Designing a nanobody against sulfurtransferase TusB

The surface of TusB covered by this nanobody (VHH) combines one side of a helix, the adjacent strands and a few loops, including the start of the chain. Every structure and binding effect described here is a computer prediction, not a measurement.

Target sequence: MTLHIITRSDTQSQSIHHCLSFIGENDILLFIEDGTYCILNNALSKQMHDKNIQCYYLQADLVARGLTTTNNTKVVDYRAFVTLTENHHPSQTWG

Starting nanobody: QVQLVESGGGLVQAGDSLTLSCAASGRTSRITAVGWFRQHPGKEREFVASISLLLDETYYADSVKGRFTISRDDVKNMVYLQMNSLKPEDTAVYYCAADIHRLETPRAENYNYWGQGTQVTVSS

In silico complex, binder last:
Amino acid sequence: MTLHIITRSDTQSQSIHHCLSFIGENDILLFIEDGTYCILNNALSKQMHDKNIQCYYLQADLVARGLTTTNNTKVVDYRAFVTLTENHHPSQTWG
Amino acid sequence: QVQLVESGGGLVQAGDSLTLSCAASGRTSRITAVGWFRQHPGKEREFVASISLLLDETYYADSVKGRFTISRDDVKNMVYLQMNSLKPEDTAVYYCAADIHRLETPRAENYNYWGQGTQVTVSS
Repeated sequence: MTLHIITRSDTQSQSIHHCLSFIGENDILLFIEDGTYCILNNALSKQMHDKNIQCYYLQADLVARGLTTTNNTKVVDYRAFVTLTENHHPSQTWG
Repeated sequence: QVQLVESGGGLVQAGDSLTLSCAASGRTSRITAVGWFRQHPGKEREFVASISLLLDETYYADSVKGRFTISRDDVKNMVYLQMNSLKPEDTAVYYCAADIHRLETPRAENYNYWGQGTQVTVSS
């Protein structure tokens, strides 16, 4: 059970696509920094939904980039981010 | 490293209310979600309700929605299940469970820690 952290957008890097080819069904996907721009890619969102991947976006990084969310978007604050990173061994950063 | 103890079970009449408590101890800051499950005689455990402590969201099985309420007290490290309008089919052993990995999980196999269970019996 792995926490996967995406730090770069789908237009900056192939890292999200590499992560999705590797990710297990019980793993968690967390978008931070420029990775939060992935929220704008509807095809990517559909792919994650079809795989039943639990995905979350760091609130501070969304706000910093002026990104808006929908009712179905799961947003975590810094406390949740710290708890997730403390509890997942191993975690993987894709950037 | 997380220990859970249920309390508050007992014998009640149909239509009564009962509150179950789940006391968490140990490394409770790691808990991401708490769930209540129940097991009828000879059957597998079934999901009742859960609360995501990090998302602050609650989830209920259809069979209990509107009658049961899950809540928490972070200061006391307690999670409660308020059960109203109890029916004989609510008779079961109720288990509290804690997850340390996922933020939302209605599936029993995802919970890392379990209590010993408390019997609830609802007579007609």

Residues are numbered sequentially along each chain, without an antibody numbering scheme. Each round makes substitutions in the reference, the best design so far. The first reference is the starting nanobody, which has no reliable pose on the target, so its contacts are unknown.

Problem: What does reversing a charge in CDR1 with Arg30Glu do?

Solution: The predicted effect is negative. The pose remains uncertain, so contacts offer no explanation.

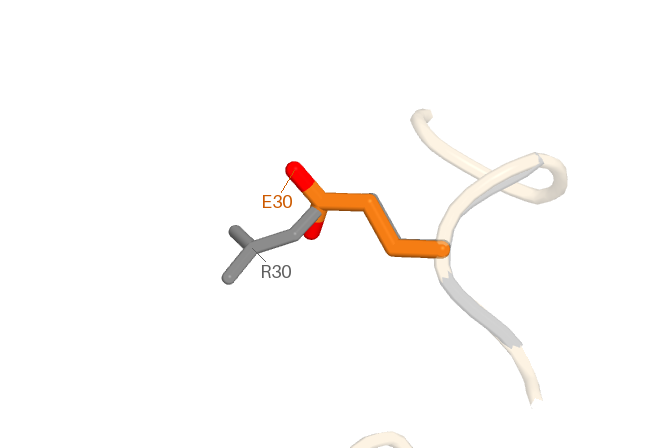
Arg30Glu, with the old binder laid onto the new pose and no target residue near enough to draw; close-ups show old side chains in gray, new ones in orange and target residues in blue. Each close-up shows one of several predicted models, with close polar atoms joined by dashes; the description keeps to bonds found in a majority of the models.

Problem: How does Leu55Ile/Ile100Thr/Arg102Lys fare, with one substitution in CDR2 and two in CDR3?

Solution: Its predicted effect is negative. No dependable pose emerges, and the three substitutions cannot be judged separately.

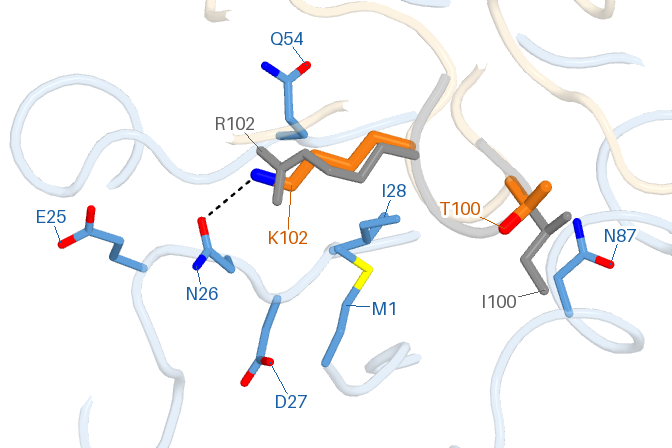
Arg102Lys and Ile100Thr, with target residues including Met1, Asn26 and Asn87.

Problem: What follows from Ile100Thr/Arg102Ser/Arg107His, which removes two arginines from CDR3?

Solution: The predicted effect is again negative, with no settled pose to explain it. The starting nanobody remains the reference.

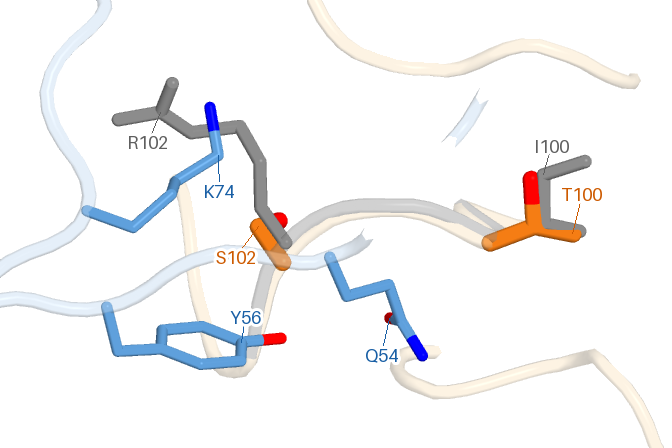
Arg102Ser and Ile100Thr near target Gln54, Tyr56 and Lys74, with the old binder laid onto the new pose.

Problem: What about Leu55Ile/His101Arg/Leu103Ile, which reshapes two leucines and lengthens a CDR3 side chain?

Solution: The predicted effect is positive, and this design becomes the reference. A defined pose appears. Arg101 hydrogen-bonds to the backbone of target Met1 and lies against target His88, which it also bonds through its own backbone. Ile103 rests on target Ile28, Tyr56 and Leu84, while Ile55 only grazes target Lys74, Val75 and Val76. A polar anchor beside a hydrophobic one may fix CDR3 in place, though the credit belongs to the set.

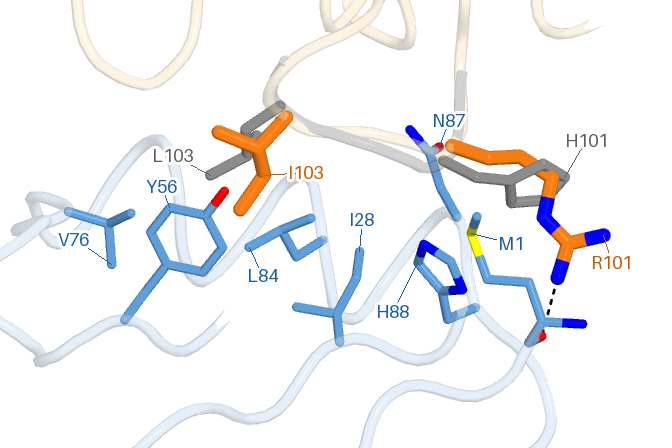
His101Arg and Leu103Ile, with target residues including Met1, Ile28, Tyr56, Leu84 and His88.

Problem: Leu54 in CDR2 sits against Ala80, Thr83 and Leu84 of the target helix. What does Leu54Ser do?

Solution: The predicted effect is strongly negative, and the pose becomes unreliable. Small, polar serine probably cannot cover this largely nonpolar patch.

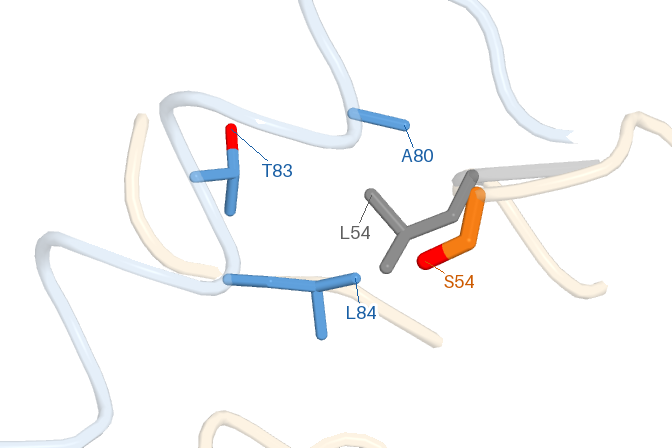
Leu54Ser beside target Ala80, Thr83 and Leu84, with the variant laid onto the earlier pose.

Problem: Ala33 in CDR1 has no consistent contact with the target. What happens with Ala33Ile?

Solution: A large positive effect is predicted, and the substitution joins the reference. Ile33 makes no consistent contact either, but binder Tyr59 gains a hydrogen bond to target Lys74, and binder Arg102 now touches and hydrogen-bonds to target Asn26. The extra bulk may brace the binding loops, an indirect effect that contacts alone cannot establish.

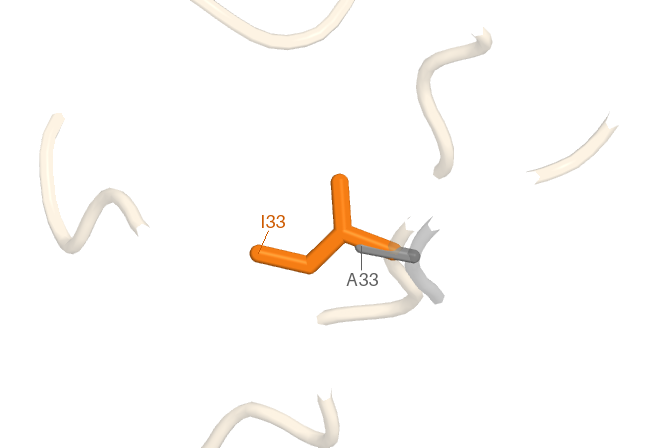
Ala33Ile, with no target residue close enough to draw.

Problem: Arg101 bonds to target Met1, Asn87 and His88, and Ile103 covers target Ile28, Tyr56 and Leu84. Glu104 lies against target Tyr56, hydrogen-bonds to it and forms a salt bridge with target Lys74. How does Arg101Phe/Ile103Leu/Glu104Thr compare?

Solution: The predicted effect is strongly negative, leaving no trustworthy pose. Losing arginine's hydrogen-bond donors and glutamate's charge could both matter, but their shares are unknown.

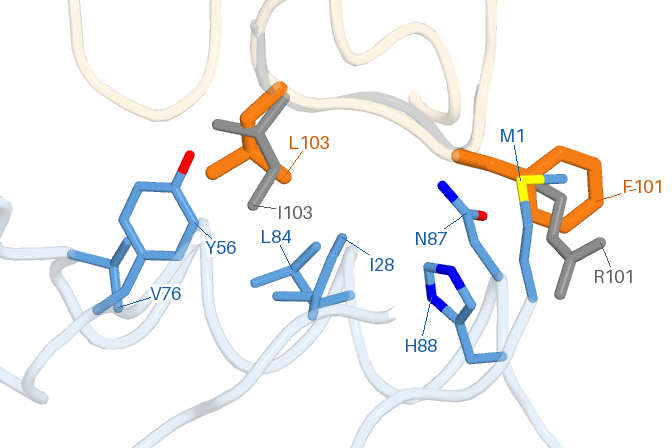
Arg101Phe and Ile103Leu, with target residues including Met1, Ile28, Tyr56, Leu84 and His88.

Problem: Ile55 now leans on target Tyr56, Tyr59 bonds to target Lys74, and Arg101 holds target Met1, Asn87 and His88. What does Ile55Leu/Tyr59His/Arg101Tyr bring?

Solution: It brings a large negative predicted effect and an uncertain pose. Tyrosine may be unable to reproduce arginine's several bonds, although either CDR2 substitution could contribute.

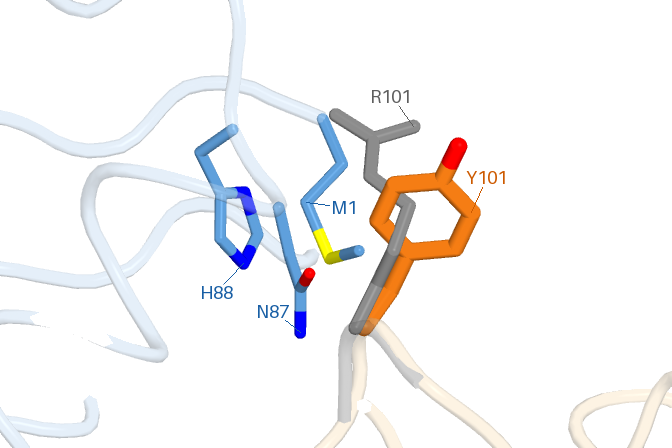
Arg101Tyr near target Met1, Asn87 and His88, with the variant laid onto the earlier pose.

Problem: Thr32 in CDR1 brushes target Thr83 and Asn87, the backbone of Ile100 bonds to that asparagine, and Glu104 engages target Tyr56 and Lys74. How does Thr32Tyr/Ile100Met/Glu104Tyr fare?

Solution: The pose loses definition, and the predicted effect is strongly negative. Tyrosine cannot form the salt bridge, and the added rings may crowd the interface, but neither cause is isolated.

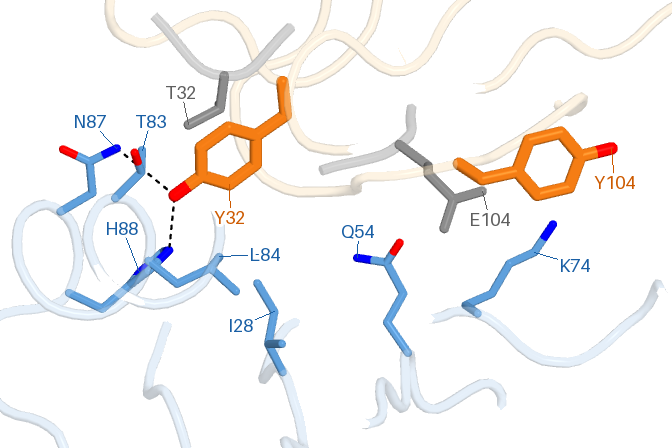
Thr32Tyr and Glu104Tyr, with target residues including Lys74, Thr83 and Asn87.

Problem: Leu54 covers the target helix, Glu57 in CDR2 forms a salt bridge with target Lys74, and Ile103 meets target Ile28, Tyr56 and Leu84. What results from Leu54Val/Glu57Asp/Ile103Phe?

Solution: The predicted effect is strongly negative, with no dependable pose. Each substitution keeps its chemical class but changes size, suggesting that reach and fit matter at one or more of these positions.

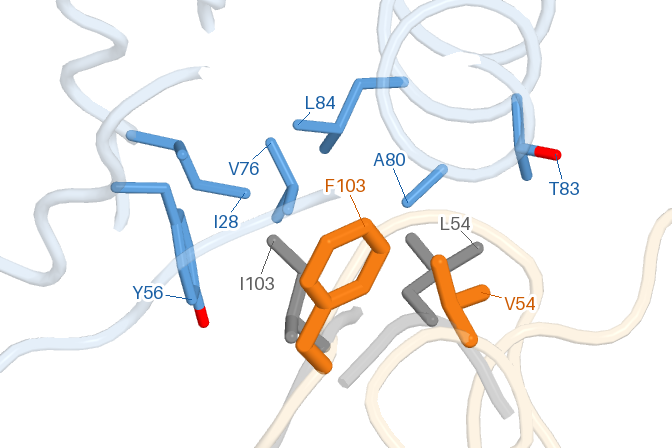
Ile103Phe and Leu54Val, with target Ile28, Tyr56, Val76, Ala80, Thr83 and Leu84.

Problem: Ile100 hydrogen-bonds to target Asn87 through its backbone. What does Ile100His do?

Solution: A large negative effect is predicted, although that bond survives. Binder Ile55 loses contact with target Tyr56, and binder Arg102 trades its bond to target Asn26 for one to that residue's backbone. The isoleucine side chain may help shape the loops.

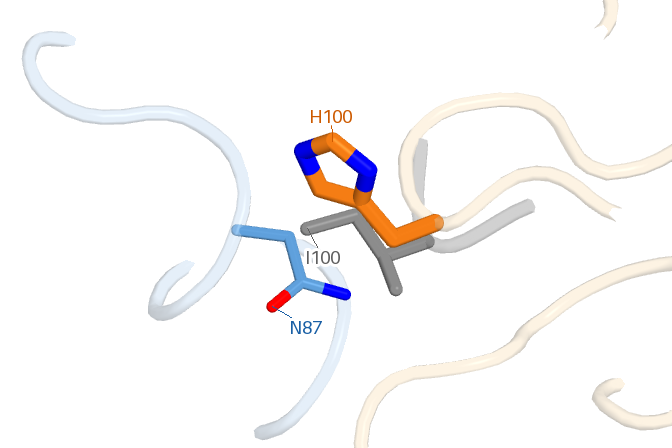
Ile100His beside target Asn87.

Problem: How does Ile100Ser, a smaller residue at the same backbone contact, compare with the reference?

Solution: The predicted effect is negative. Again the bond to target Asn87 persists while binder Ile55 leaves target Tyr56. Since both a larger and a smaller polar residue do this, hydrophobic support from Ile100 is a plausible explanation.

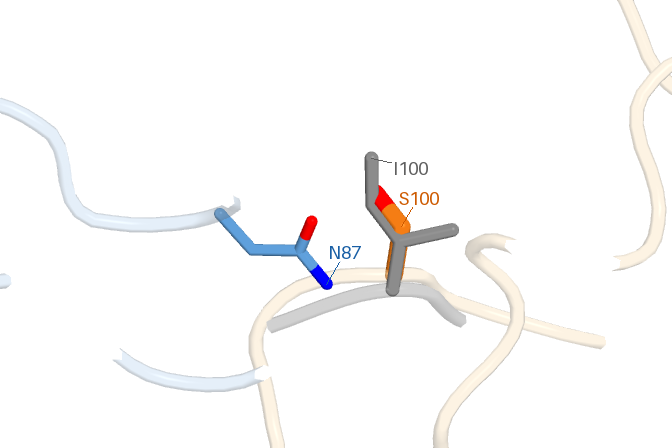
Ile100Ser beside target Asn87.

Problem: Leu54 meets the target helix, Arg101 the target's Met1, Asn87 and His88, and Glu104 its Tyr56 and Lys74. What comes of Leu54Trp/Arg101Thr/Glu104Tyr?

Solution: The predicted effect is strongly negative, and no reliable pose remains. Tryptophan may be too bulky, threonine too short or tyrosine's lack of charge too costly; this round cannot distinguish them.

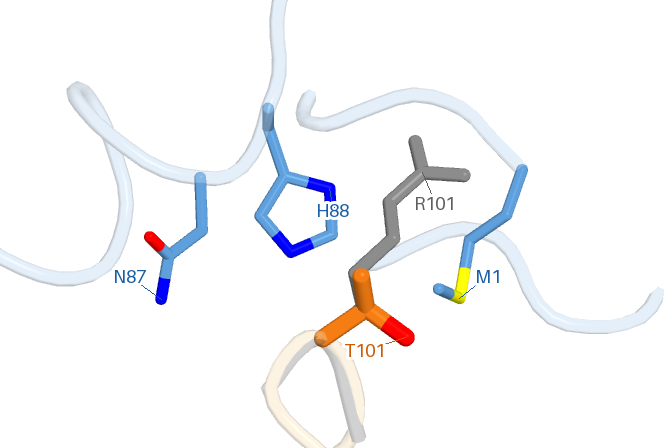
Arg101Thr near target Met1, Asn87 and His88, with the variant laid onto the earlier pose.

Problem: With Leu54 resting on target Ala80, Thr83 and Leu84, what does Leu54Ile do?

Solution: The predicted effect is positive, giving a new reference. Ile54 touches the same three residues, while binder Arg102 loses its contacts with target Asn26. The contacts do not explain the gain; perhaps isoleucine fits the helix more snugly while retaining leucine's size and hydrophobicity.

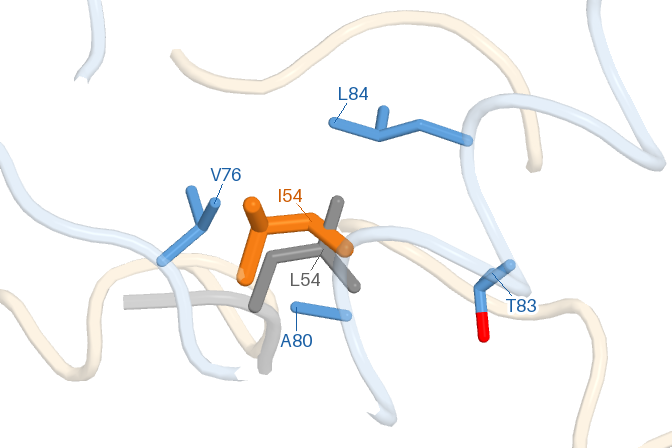
Leu54Ile with target Val76, Ala80, Thr83 and Leu84.

Problem: Glu104 lies against and bonds to target Tyr56, and pairs with target Lys74. What happens with Glu104Gln?

Solution: The predicted effect is strongly negative. Gln104 loses those contacts and merely skims target Gln54. Because glutamine has nearly the same shape, the missing negative charge is the likely cause.

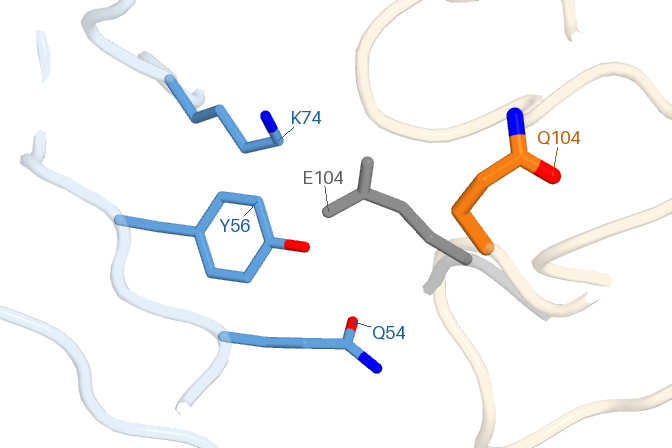
Glu104Gln with target Gln54, Tyr56 and Lys74.

Problem: Arg30 hydrogen-bonds to target Asn87 through both backbone and side chain. How does Arg30Val fare?

Solution: Its predicted effect is negative. Val30 keeps only the backbone bond, and binder Arg101 loses its bond to the backbone of target Asn87. Arginine's long, hydrogen-donating side chain probably helps secure this end of the helix.

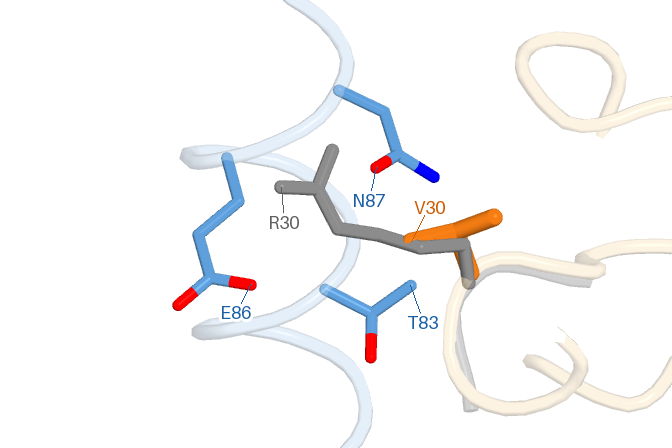
Arg30Val with target Thr83, Glu86 and Asn87.

The best design overall carries Ala33Ile/Leu54Ile/Leu55Ile/His101Arg/Leu103Ile. Its predicted improvement over the start is large, and its modelled interface is moderately confident.

Final nanobody: QVQLVESGGGLVQAGDSLTLSCAASGRTSRITIVGWFRQHPGKEREFVASISLIIDETYYADSVKGRFTISRDDVKNMVYLQMNSLKPEDTAVYYCAADIRRIETPRAENYNYWGQGTQVTVSS

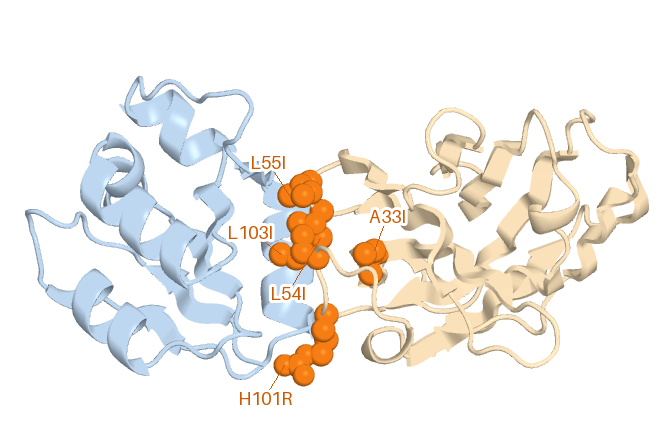
The final complex, with the target in pale blue, the binder in pale orange and side chains that differ from the start as orange spheres.

For this target, the predictions favor medium-sized, branched hydrophobic side chains surrounded by polar anchors. Binder Ile54 covers target Ala80, Thr83 and Leu84, Ile103 covers target Ile28, Tyr56 and Leu84, and Ile55 adds contact with target Tyr56. Binder position 104 needs a negative charge for target Lys74, and arginine suits positions 30 and 101, which bond to target Asn87 and, from 101, Met1 and His88. The evidence for positions 55, 101 and 103 comes only from combined substitutions. Isoleucine is also favored at 33 and 100, apparently as loop support. The predictions argue against serine at 54, polar residues at 100, neutralizing Glu104 and replacing Arg30 with glutamate or valine.